# Fitting a nanobody to a PadR family regulator

How can a binder cover a surface where an acid, a base, a histidine, hydrophobic side chains and exposed backbone all lie close together? Each asks for different chemistry, and any polar group that gives up its water needs a new partner. This is the problem posed by a site on a PadR family transcriptional regulator from a Gemmatimonadota bacterium.

The target, possibly one domain of the full protein: MGKYLLGEFEHLVLLTIIRLGDSAYGVSITNDLTAQTGKEVAQAATYLTLRRLEEKGWITGSAGEATAKRGGRVKRYYRITHAGLARVKESRDTLLSMWSGIGEQLS

The starting nanobody: QVQLVESGGGLVQAGGSLRLSCAASGRTSRIQSVAWFRQAPGKEREFVAAVRRRGSTDYADSVKGRFTISRDNAKNTVFLQMNSLKPEDTAVYYCAAIYINLPTIKEEDVNYWGQGTQVTVSS

Every structure and every statement about binding here comes from prediction, with no measurement behind it. Residues are numbered sequentially along each chain, not by an antibody scheme.

The target presents G21, D22 and T81 in loops, T60 and Y77 through I80 in strands, and H82 and L85 in a helix. The binder's CDR1 and CDR2 lie by the G21–D22 loop, while CDR3 reaches across the strands to the helix. Each trial mutates the parent sequence, meaning the best design so far, and is compared with it.

## CDR3 along the helix and strands

What does K106F do in CDR3? It is predicted to bind far worse. In the parent, K106 rests against target H82, and the variant cannot be placed reliably on the target. Phenylalanine can pack against histidine in principle, so the lost contact or charge offers only a tentative explanation.

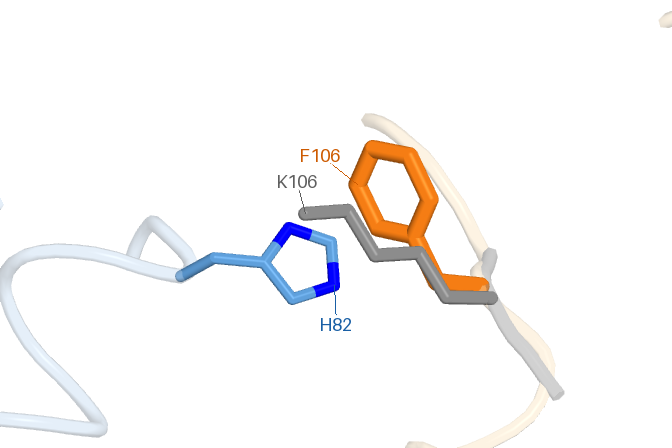
K106F is overlaid on the parent's pose near H82, with the old side chain gray, the new one orange and target residues blue. Dashes in these pictures mark polar contacts in a single prediction; the text goes by what most predictions agree on, which may be fewer bonds.

What if K106F comes with R52Y in CDR2 and L102V in CDR3? The trio ranks far worse and has no dependable docked structure. Tyrosine removes a positive charge near target R79, while valine shortens a side chain that lies against target I80 and H82. Their separate effects cannot be read from this trial.

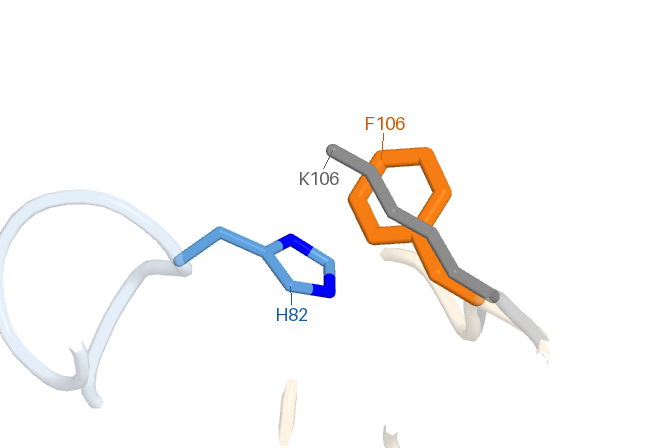
K106F is overlaid on the parent's pose beside target H82.

How does N101V fare in CDR3? It is expected to reduce affinity. N101 hydrogen-bonds to the backbone of target G21 and contacts G21 and R79. Valine's side chain cannot form that bond, which may be why its placement is uncertain.

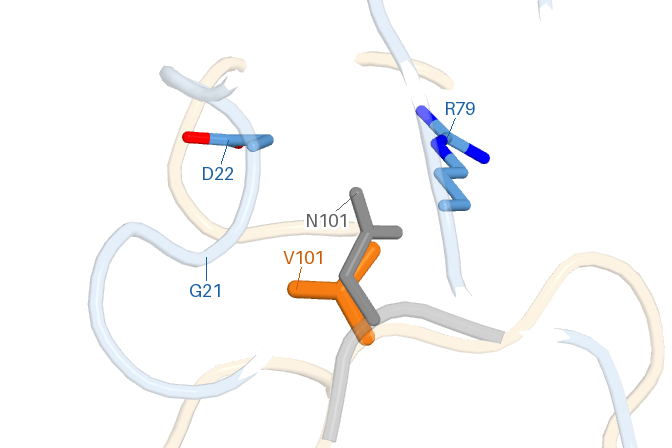
N101V is shown with target G21, D22 and R79.

What follows from combining R52F, L102K and D109R? The variant underperforms badly in silico, with no trustworthy binding mode. It removes the charge near target R79, puts a charge where leucine meets target I80, and reverses the charge of the residue that hydrogen-bonds to target H82. Any of these could contribute.

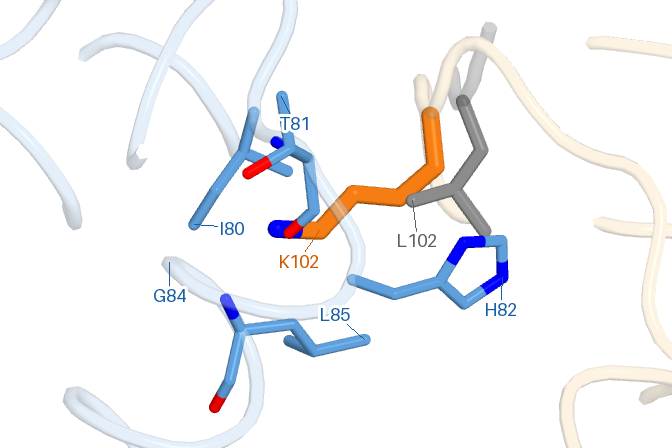
L102K is overlaid on the parent's pose among target I80, T81, H82, G84 and L85.

Can position 106 take a neutral polar residue, as in K106Q? This is expected to hurt greatly. Glutamine is shorter than lysine and may cover target H82 less well, but without a reliable complex the cause stays open.

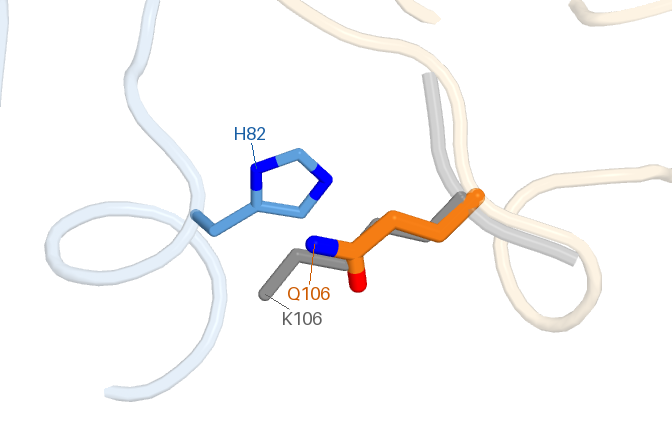
K106Q is shown beside target H82.

What about I100R in CDR3? It ranks much worse, and the model no longer settles on a convincing arrangement. I100 makes a hydrophobic contact with target L85, and a leucine surface probably offers little compensation for pulling a charged group out of water.

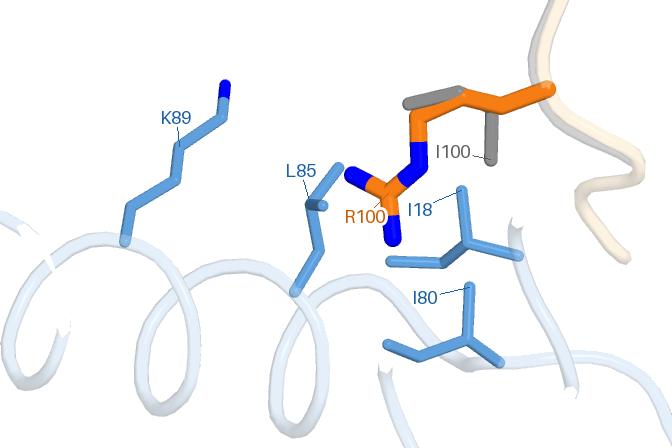
I100R is overlaid on the parent's pose near target I18, I80, L85 and K89.

How does the binder respond to D109S in CDR3? It is predicted to bind far worse. D109 touches target H82 and hydrogen-bonds to it. Serine can also form hydrogen bonds, but has less reach and no charge, which may account for the uncertain docking.

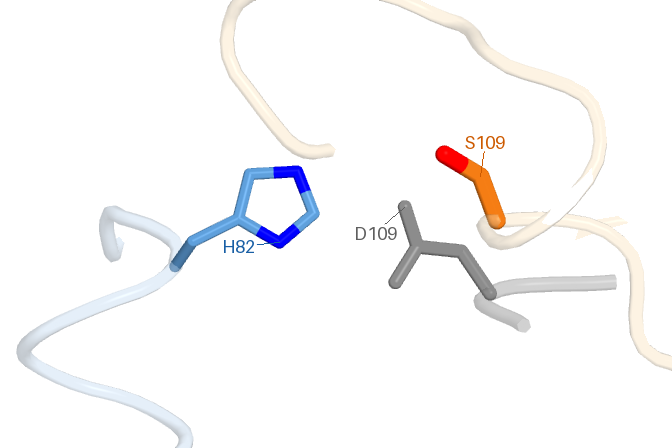
D109S is shown next to target H82.

And a hydrophobic residue there, D109L? This too is expected to reduce affinity sharply, and yields no credible complex. Leucine's side chain cannot hydrogen-bond to target H82. Together with serine, it suggests that the carboxylate matters more than simply filling the space.

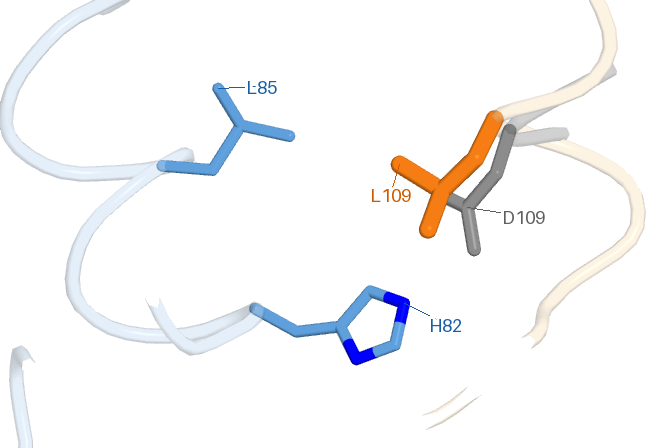
D109L is overlaid on the parent's pose near target H82 and L85.

## CDR2 and CDR3 from the acidic loop to the helix

Does swapping one base for another, R53K in CDR2, matter? It ranks about level with the parent sequence, which stays in place. Lysine lies against target D22 as arginine does, so a long, positive side chain seems sufficient here. Neighboring R54 loses its hydrogen bond to the D22 backbone, at little apparent cost.

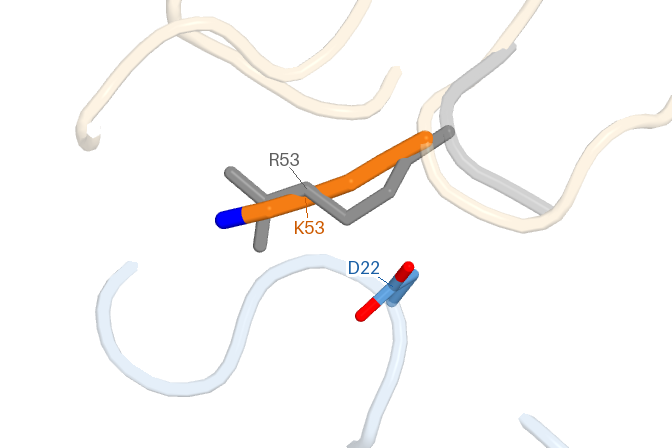
R53K is shown beside target D22.

What happens with L102R alone? It underperforms by a wide margin in silico and cannot be docked with confidence. Leucine's contacts with target I80 and H82 probably call for a nonpolar side chain of about its size, a reading that also fits the earlier combinations containing lysine or valine.

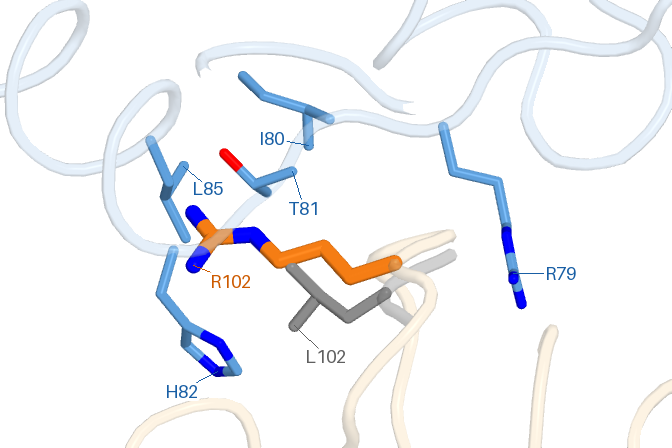
L102R is overlaid on the parent's pose among target R79, I80, T81, H82 and L85.

How do R52Y, K106F and D109E work together? They are expected to enhance affinity, and the variant becomes the parent sequence. Y52 only grazes target R79 but removes the like charge beside it. F106 takes over lysine's contact with target H82, and E109 keeps both the packing and the hydrogen bond there. Elsewhere, R53 gains a salt bridge to target D22, and the backbone of binder T104 hydrogen-bonds to H82.

No one mutation can take the credit. K106F is predicted to hurt on its own, so its effect evidently depends on its neighbors.

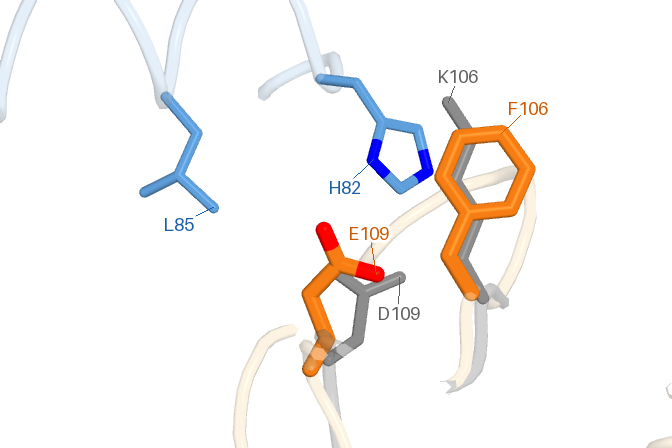
D109E and K106F are shown with target H82 and L85.

What does R53S do to this new parent? It ranks far worse, with no reliable placement. Serine is too short and uncharged to reproduce R53's packing and salt bridge with target D22. Since lysine is tolerated in the earlier parent, length and positive charge are the likely requirements.

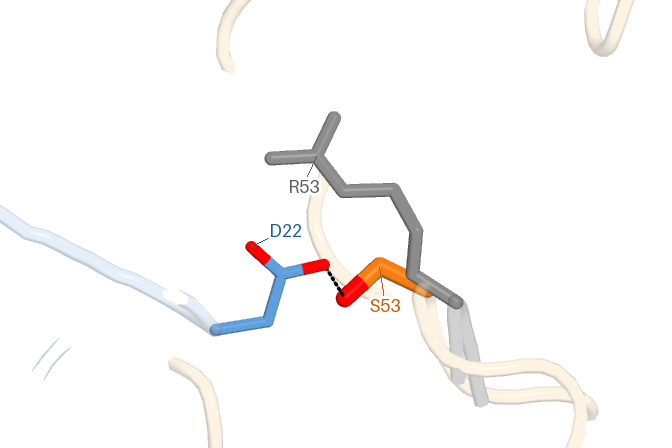
R53S is shown beside target D22.

## The strand edge and its neighbors

What is the effect of P103A in CDR3? It outperforms the parent in silico and is carried forward. P103 touches target T60, whereas A103 touches T60 and T81 and forms a backbone-to-backbone hydrogen bond with target I80. Proline lacks an amide hydrogen and restricts the loop, so alanine plausibly frees the backbone to pair with the strand.

Around target R79, binder Y52 now packs properly, and S56 and N101 gain hydrogen bonds. In exchange, L102 and E109 stop packing against target H82, and T104 loses its bond to it.

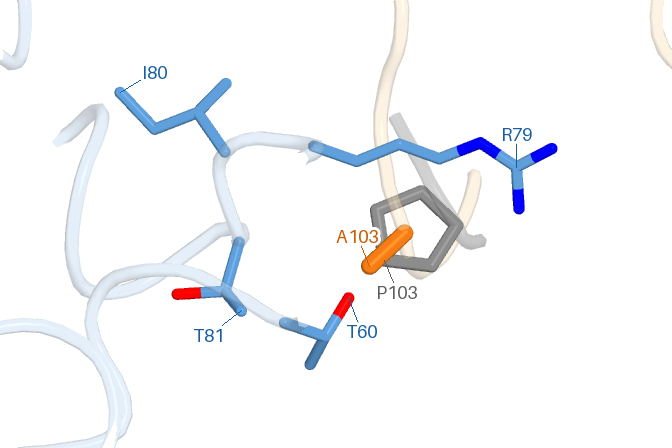
P103A is shown with target T60, R79, I80 and T81.

How do Q32R in CDR1, R54K in CDR2 and A103S fare as a set? They are expected to hurt substantially. R32 still touches target G21 but lacks glutamine's hydrogen bond to the D22 backbone. K54 still lies against target D22 and Y77 but loses arginine's hydrogen bonds to both. S103 keeps the I80 bond and T60 contact while trading T81 for R79, and binder L102 picks up T81. The lost hydrogen bonds are a likely cause, though no mutation is isolated.

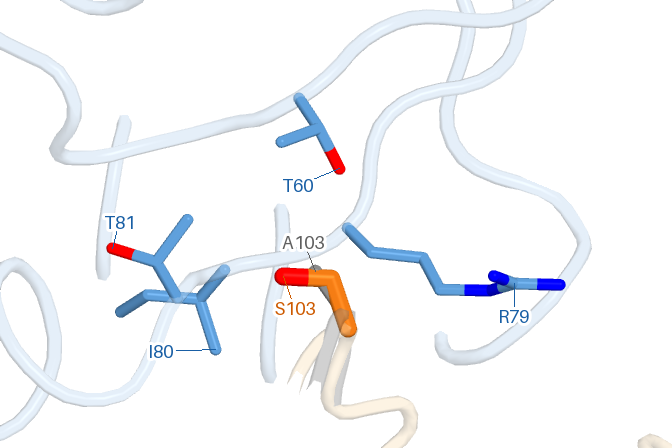
A103S is shown with target T60, R79, I80 and T81.

What does lengthening an amide, N101Q, do? The variant is predicted to bind much worse, and its position on the target is uncertain. N101 now hydrogen-bonds to both the G21 backbone and R79 of the target. Glutamine's extra methylene may misplace the amide, so with valine's result, both chemistry and length appear to matter.

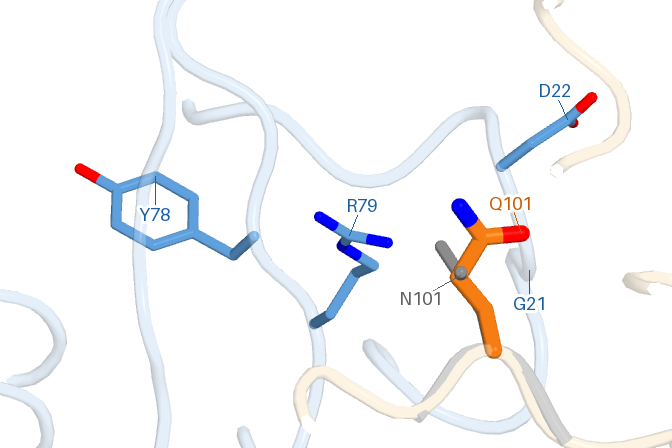
N101Q is shown with target G21, D22, Y78 and R79.

What about a branched residue, A103T? It ranks worse. Threonine keeps alanine's contacts and adds one with target R79, while binder N101 gains a backbone bond to I80 and L102 touches T81. However, S56 and N101 both lose their hydrogen bonds to R79. The added bulk may disturb that arginine, outweighing the new contacts.

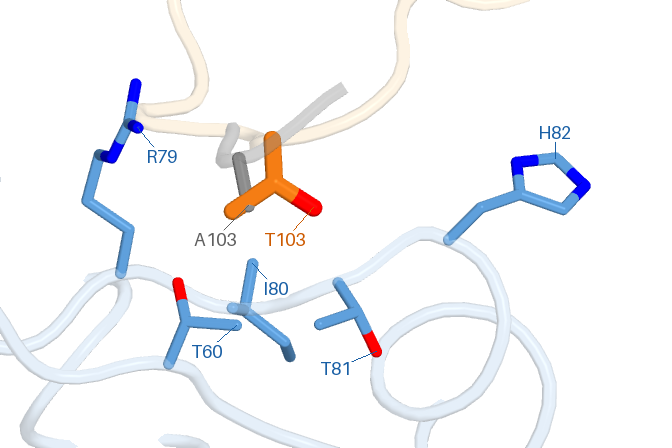
A103T is shown with target T60, R79, I80, T81 and H82.

What does an acid in CDR2, S56D, bring? It is expected to help, and the mutation is kept. Serine's hydrogen bond to target R79 becomes a salt bridge. Aspartate probably suits the spot because it adds a complementary charge where a short side chain already reaches the arginine.

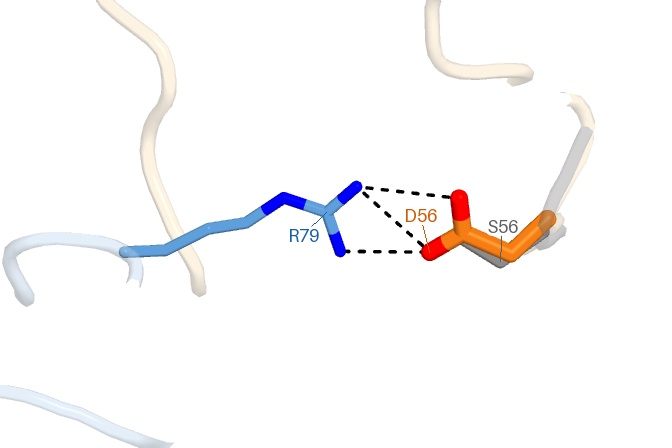
S56D is shown beside target R79.

## What the target wants from a binder

The best design carries R52Y, S56D, P103A, K106F and D109E. It ranks far better than the starting nanobody, and its interface is predicted with confidence.

Its sequence: QVQLVESGGGLVQAGGSLRLSCAASGRTSRIQSVAWFRQAPGKEREFVAAVYRRGDTDYADSVKGRFTISRDNAKNTVFLQMNSLKPEDTAVYYCAAIYINLATIFEEEVNYWGQGTQVTVSS

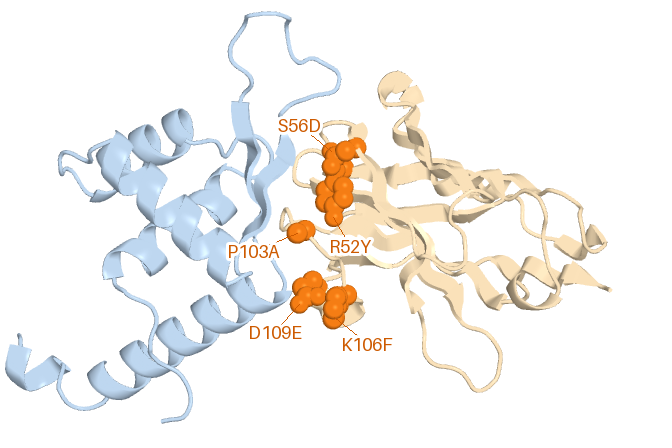
The final complex shows the target in pale blue and the binder in pale orange, with side chains that differ from the start as orange spheres.

The predictions favor matching the charges of target D22 and R79. Near D22, they favor a long base at binder position 53, with Q32 bonding to the loop's backbone and R54 lying against D22 and Y77, although these last two are only mutated together. Around R79, they favor aspartate at 56, tyrosine at 52 as part of a combination, and asparagine at 101, which also reaches the G21 backbone.

Along the strands and helix, they favor alanine at 103, whose backbone pairs with target I80, and hydrophobic I100 and L102 against target L85 and I80. Target H82 is best met by an acid at 109, with binder E108 and F106 packing alongside, though phenylalanine is favored only in company with R52Y and D109E.

The predictions argue against arginine at 100 or 102, serine at 53, valine or glutamine at 101, proline or threonine at 103, losing the acid at 109, and replacing K106 in isolation.